An asparagine on a strand of the target, an acyl-CoA thioesterase from Bacteroidota, offered hydrogen bonds right beside a pair of greasy isoleucines. The binder facing this mixed surface was a nanobody. All structures and outcomes here were computed, so treat them as plausible predictions that no experiment has checked.

Target sequence: MNYDTFTLNITVNSTHIDDMQHVNNVVYLQWVQEVALAHWNTVNEDIRKKYNWVALRHEIDYKSQGFVGDELIAQTWVHSFEGVKSIRMVQIIRTTDNKLLAEARSTWCLLNAANNRPTKVPDEIRNSIHAEV

Starting nanobody: QVQLQESGGGLVQAGGSLRLSCAAAGRTSGIYMMGWFRQAPGKEREFVGTMALNNGSTYYADSVKGRFIISRDNAKNTVYLQMNSLKPEDTAVYYCAAGGVDRDRGEPVYYWGQGTQVTVSS

Numbering runs sequentially along each chain, with no antibody scheme. At the start, the binder's Tyr32 (CDR1), Gly100 and Pro108 (CDR3) gathered around that asparagine, target Asn98, while CDR2 met target Asn9. Mutations always refer to the binder, and each candidate was built on the best design so far, the template.

### Candidate 1

Tyr32Phe/Gly100Gln was predicted to be unfavorable for binding. Tyr32 had rested on target Ile73, Ile93 and Thr95, and both it and the Gly100 backbone had hydrogen-bonded to target Asn98. The variant could not be placed reliably, and either the missing hydroxyl or the added bulk might have been responsible.

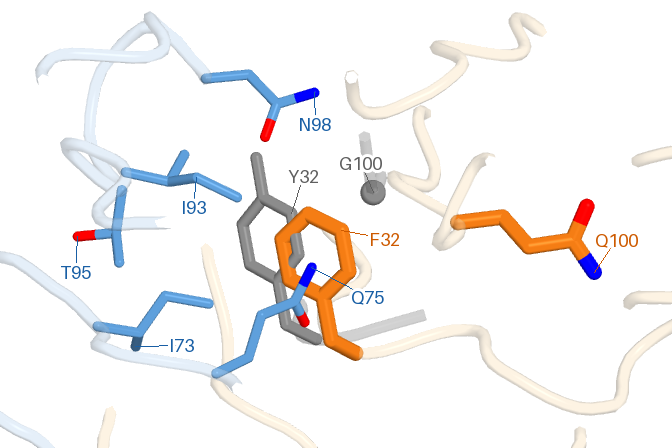
Tyr32Phe/Gly100Gln near target Ile73, Ile93 and Asn98, with old side chains gray, new ones orange and target residues blue. Throughout, dashed lines are the polar contacts of just the one model drawn; some don't hold up in repeat predictions, and the text doesn't count them.

### Candidate 2

Carrying Arg103Ser, the binder formed a weaker predicted interaction than the template. This CDR3 arginine had lain against target Trp77 and hydrogen-bonded to the target's Tyr3 backbone. Serine is probably too short for either job, though no dependable pose emerged to confirm that.

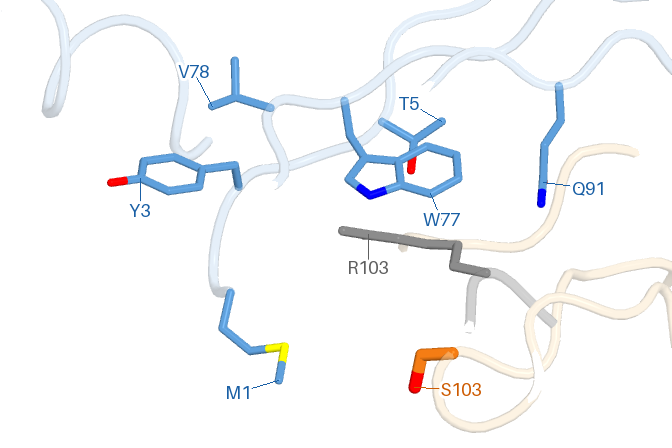
Arg103Ser overlaid on the earlier pose, near target Tyr3 and Trp77.

### Candidate 3

Swapped into the template, Val101Asp/Asp102Leu/Arg103Asn/Gly106Trp impaired modelled binding. Val101 had leaned on target Gln91 and Ile93, while Asp102 and Gly106 only grazed the surface. A charge beside that isoleucine and the loss of arginine's reach were both suspects, but the pose was uncertain.

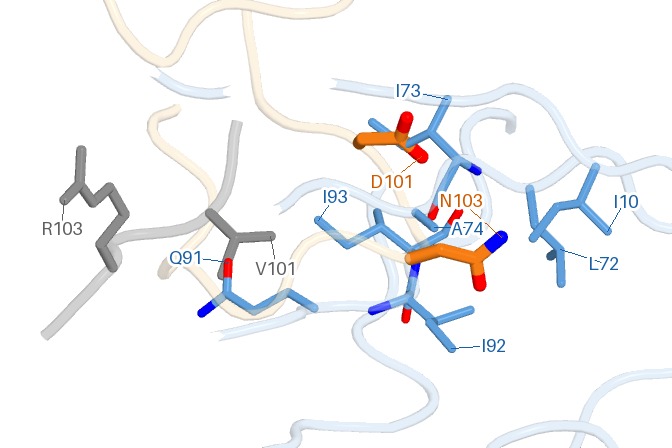
Val101Asp and Arg103Asn overlaid on the earlier pose, near target Gln91 and Ile93.

### Candidate 4

Compared with the template, Asn55Gly/Arg103Gly/Pro108Phe/Tyr110Phe showed a predicted loss of affinity. The replaced residues had engaged target Asn9, Trp77 and Asn98, along with the Tyr3 and Asp97 backbones. With so much changed and no reliable placement, no single culprit stood out.

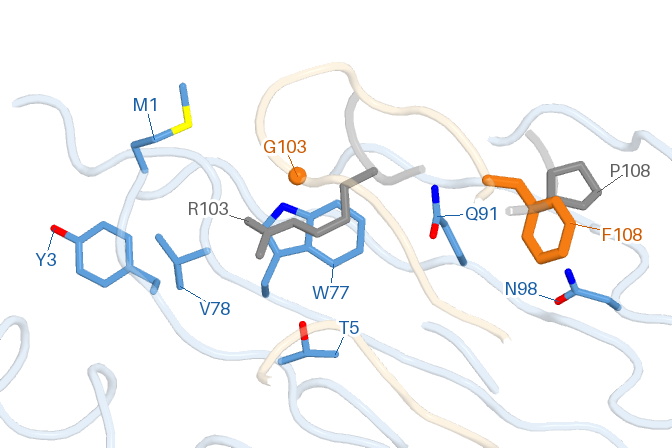
Pro108Phe and Arg103Gly overlaid on the earlier pose, near target Trp77 and Asn98.

### Candidate 5

In the modelled complex, Tyr32Phe/Asn54Ala/Asn55Gly/Asp104Arg bound less favorably than the template. It removed the CDR2 amides that hydrogen-bonded to target Asn9, plus the Tyr32 hydroxyl; Asp104 had no lasting partner. The combined polar losses may have mattered, but the binder's position was unresolved.

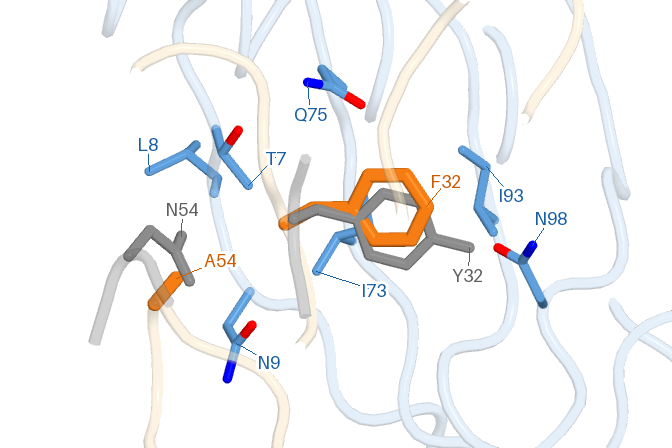
Tyr32Phe and Asn54Ala near target Asn9, Ile73 and Asn98.

### Candidate 6

Upon Ala52Val, the complex was predicted to form far more readily. Alanine in CDR2 had merely brushed target Asn9, whereas valine reached target Ile73, a natural partner for a branched hydrocarbon.

The neighbors adjusted too. Binder Tyr32 traded packing against target Thr95 for Gln75 and Asn98, and binder Met33 settled against Thr95. Binder Asn54 lost its bond to target Asn9, and Asn55 its packing there. The new hydrophobic contact apparently outweighed those losses, and this became the template.

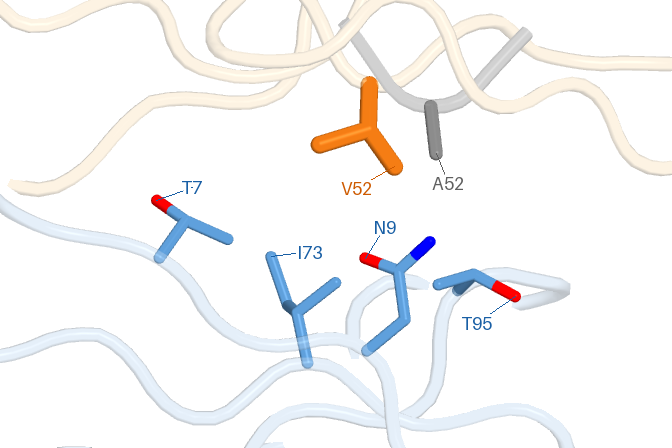
Ala52Val near target Asn9, Ile73 and Thr95.

### Candidate 7

Met33Arg/Asn54Pro/Asn55Pro/Tyr110Asp was computed to be highly unfavorable. Met33 had touched target Thr95 and Asn98, the asparagines had bonded to target Thr5, Thr7 and Asn9, and Tyr110 had lain on target Asp97 and Asn98. No trustworthy pose remained. Consecutive prolines could distort CDR2, and the new aspartate could repel Asp97.

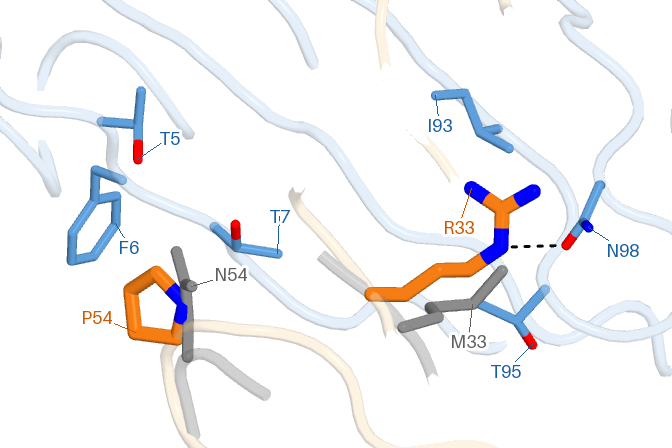
Met33Arg and Asn54Pro near target Thr7, Thr95 and Asn98.

### Candidate 8

With Tyr32Phe alone, the predicted interaction was weaker than the template's. The ring stayed on target Ile73, Gln75 and Ile93 but lost Asn98, hydrogen bond included. Binder Gly100 and Val101 gained contacts, while Gly106 and Pro108 lost theirs. The hydroxyl evidently helped in this setting.

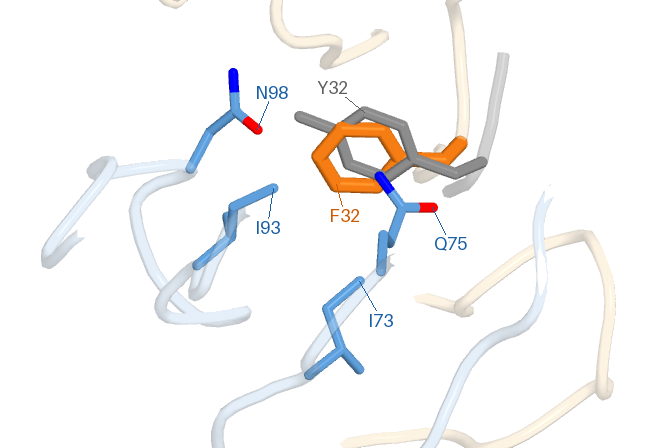
Tyr32Phe near target Ile73, Gln75, Ile93 and Asn98.

### Candidate 9

Introducing Tyr59Asn severely impaired predicted binding. This CDR2 tyrosine had hydrogen-bonded to target Asn9 while lying against Glu71 and Thr95. Asparagine is polar too, but likely cannot span those residues, and the variant found no convincing placement.

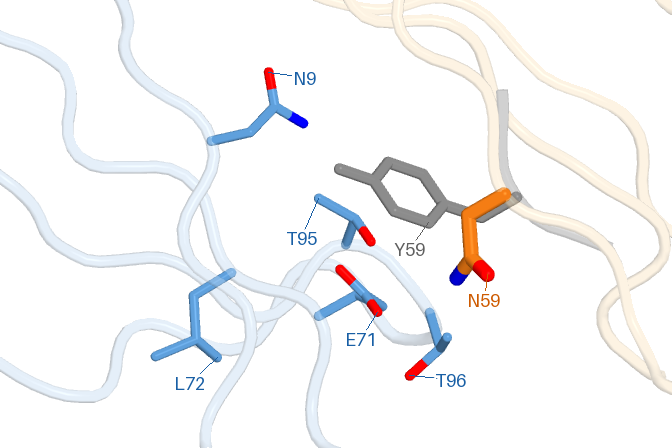
Tyr59Asn near target Asn9, Glu71 and Thr95.

### Candidate 10

Relative to the template, Val52Ile/Ser57Tyr/Arg103Tyr/Gly106Arg showed a large loss of computed affinity. Ile52 kept target Ile73, Tyr103 covered target Tyr3, Thr5 and Trp77, and Arg106 added a salt bridge to target Glu103. However, the hydrogen bonds from Ser57 to target Asn9 and from Arg103 to target Thr5 disappeared, as did packing by binder Tyr32 on Asn98 and Thr50 on Thr95. The extra bulk perhaps unsettled the fit.

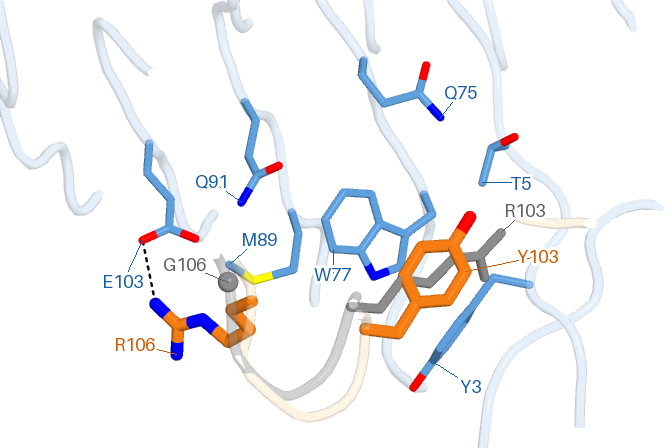
Arg103Tyr and Gly106Arg near target Trp77, Gln91 and Glu103.

### Candidate 11

The Asp104Tyr variant was modelled as binding far less favorably than the template. Neither residue at this CDR3 position held on to the target, and binder Val101 even gained contact with target Gln91. The contacts did not explain the result.

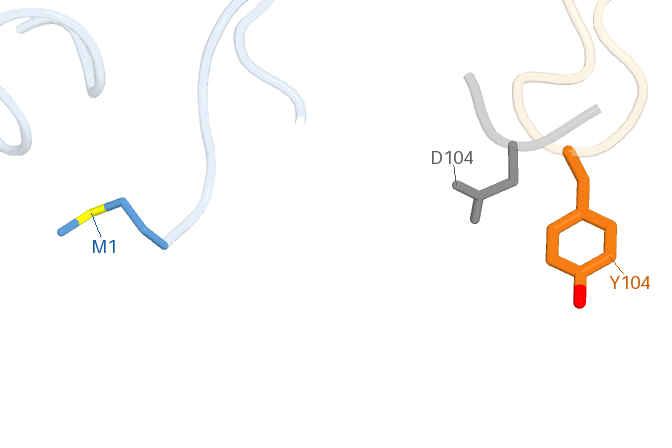
Asp104Tyr with target Met1.

### Candidate 12

With Asn54Ala/Tyr110Ser, the complex formed more readily in the prediction. Ala54 gave up hydrogen bonds to the target's Thr5 backbone and Thr7, only skimming the latter. Ser110 replaced tyrosine's packing against target Asp97 and Asn98 with a hydrogen bond to Asn98. A small hydroxyl may suit that amide, though neither mutation was tested alone. Both were carried forward.

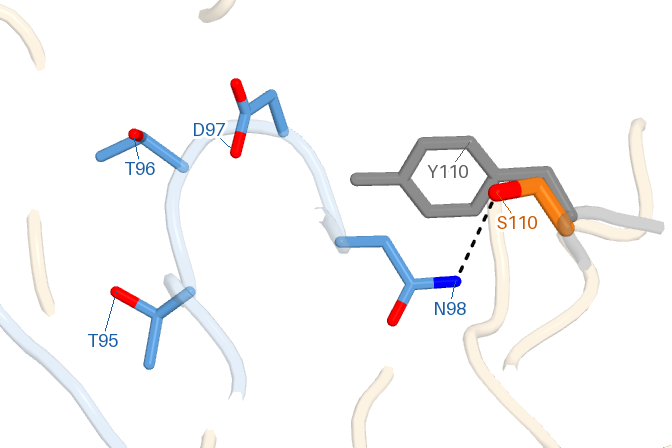
Tyr110Ser near target Asp97 and Asn98.

### Candidate 13

Ser29Phe/Tyr32Phe/Tyr59Thr/Val109Ile was predicted to be strongly unfavorable. Position 29 stayed clear of the target, and Ile109 kept the backbone bond to target Asn98. Phe32 lost Asn98, while Thr59 retained target Glu71 but not Asn9 or Thr95. Binder Gly106 and Pro108 also shed contacts. Both tyrosine losses plausibly contributed, as each position had suffered when mutated alone.

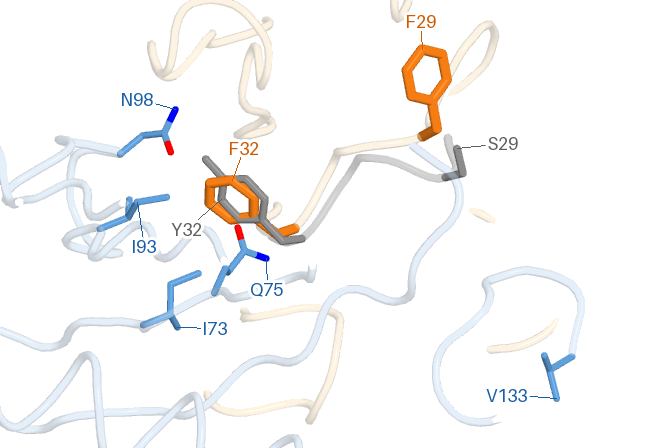
Tyr32Phe and Ser29Phe with target Ile73, Ile93, Asn98 and Val133.

### Candidate 14

Carrying Tyr32Phe/Met33Thr, the binder had a much weaker modelled interaction than the template. Both original CDR1 residues had touched target Asn98, and Met33 also met target Thr95. The variant's pose was too uncertain to show what the replacements did.

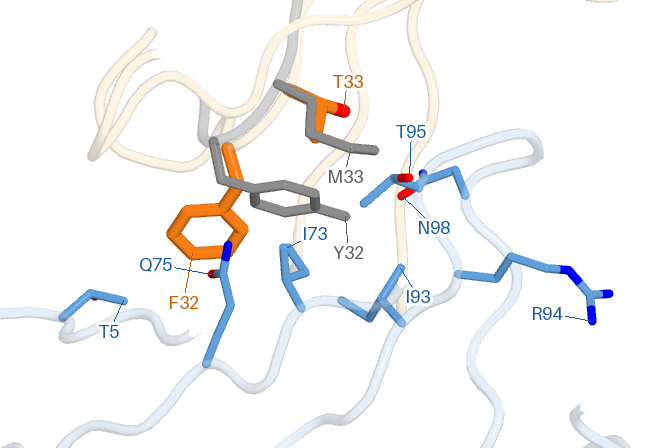
Tyr32Phe/Met33Thr near target Ile73, Thr95 and Asn98.

### Candidate 15

Swapped into the template, Tyr32Phe/Met33Thr/Gly100Tyr/Val101Thr boosted predicted binding. Phe32 kept tyrosine's packing, while Thr33 stayed on target Thr95 and supplied a hydrogen bond to target Asn98. Thr101 bonded to target Gln91, which valine had only grazed, and Tyr100 made no persistent contact. Binder Glu107 gained a salt bridge to target Lys63 and contact with Leu100, although binder Val109 lost its bond to Asn98.

The CDR1 pair had fared badly alone, so the difference lay with Gly100Tyr, Val101Thr or both, perhaps through a reshaped CDR3. All four mutations entered the template.

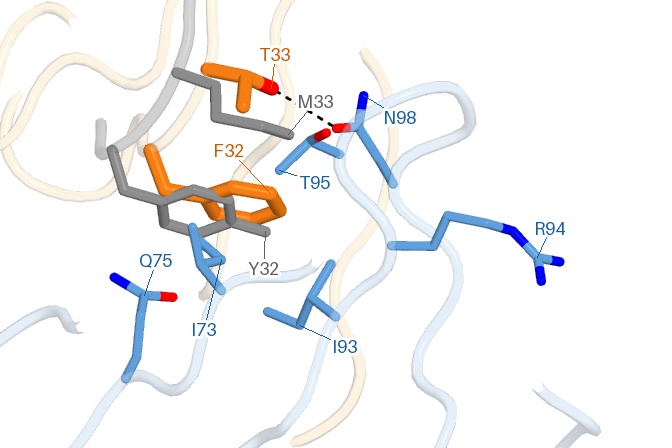
Tyr32Phe and Met33Thr near target Ile93, Thr95 and Asn98.

### Candidate 16

Against the template, Phe32Leu/Asn55Arg/Tyr59Val/Gly99Thr showed a steep drop in predicted affinity. Leu32 reached only target Ile73, Arg55 left target Asn9 for Thr7, and Val59 kept only target Glu71. Thr99 gained a hydrogen bond to target Asn98, but binder Thr33 lost its own, and both Thr33 and Thr50 left target Thr95. Removing the aromatic rings probably cost too much coverage.

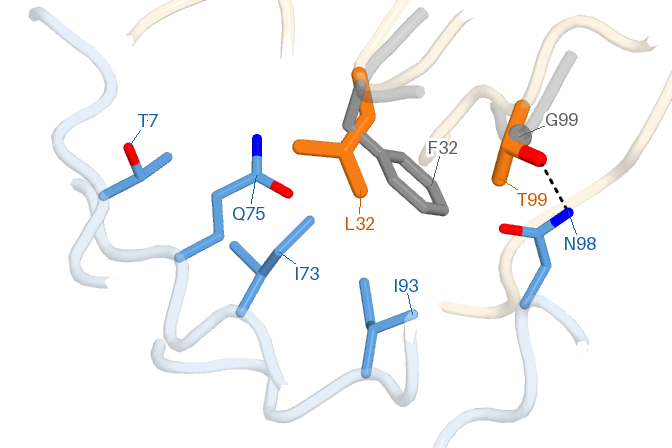
Phe32Leu and Gly99Thr near target Ile73, Ile93 and Asn98.

### Candidate 17

In the computed complex, Pro108Trp bound far less favorably than the template. Tryptophan kept proline's contacts with target Ile93 and Leu100, added Asn98 and Lys99, and hydrogen-bonded to the Asn98 backbone. Yet binder Gly106 lost its bond to target Gln91, and binder Glu107 lost target Lys63 and Leu100. The big ring, or the loss of proline's rigidity, may have displaced the loop.

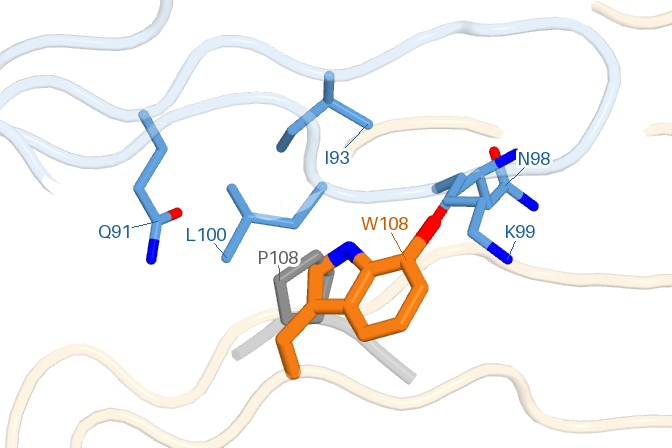
Pro108Trp near target Ile93, Asn98, Lys99 and Leu100.

### The resulting design

Candidate 15 was the best overall, with a confidently modelled interface and far better predicted binding than the start. It carried Tyr32Phe/Met33Thr/Ala52Val/Asn54Ala/Gly100Tyr/Val101Thr/Tyr110Ser.

Final sequence: QVQLQESGGGLVQAGGSLRLSCAAAGRTSGIFTMGWFRQAPGKEREFVGTMVLANGSTYYADSVKGRFIISRDNAKNTVYLQMNSLKPEDTAVYYCAAGYTDRDRGEPVSYWGQGTQVTVSS

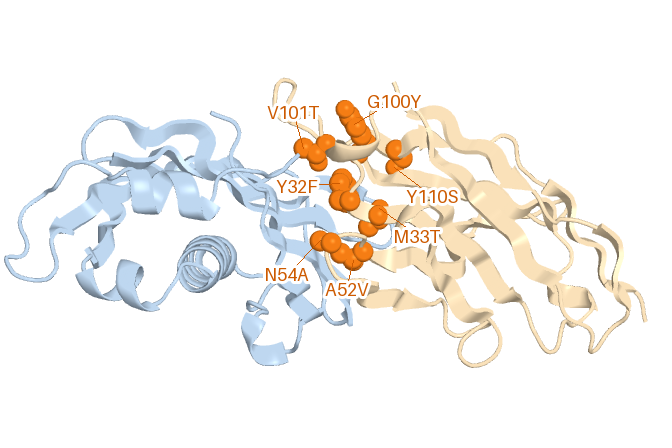
The final complex, with the target pale blue, the binder pale orange and side chains that differ from the start as orange spheres.

### What this target wants

The predictions favored hydrophobic cover over target Ile73 and Ile93, from an aromatic ring at binder position 32, valine at 52 and proline at 108. Ala52Val was the clearest isolated gain.

Around that patch they favored hydrogen bonds: binder Thr33 and Ser110 to target Asn98, Asn55, Ser57 and Tyr59 to target Asn9, and Thr101 and the Gly106 backbone to target Gln91. Binder Arg103 supplied a long side chain across target Trp77, and Glu107 a charge for target Lys63. Phenylalanine at 32 appeared in an improved design only with the accompanying changes at 33, 100 and 101.

They argued against shortening Tyr59 or Arg103, and against the bulky Asp104Tyr and Pro108Trp swaps in CDR3. Extra contacts at one position were a poor guide when neighboring residues lost theirs.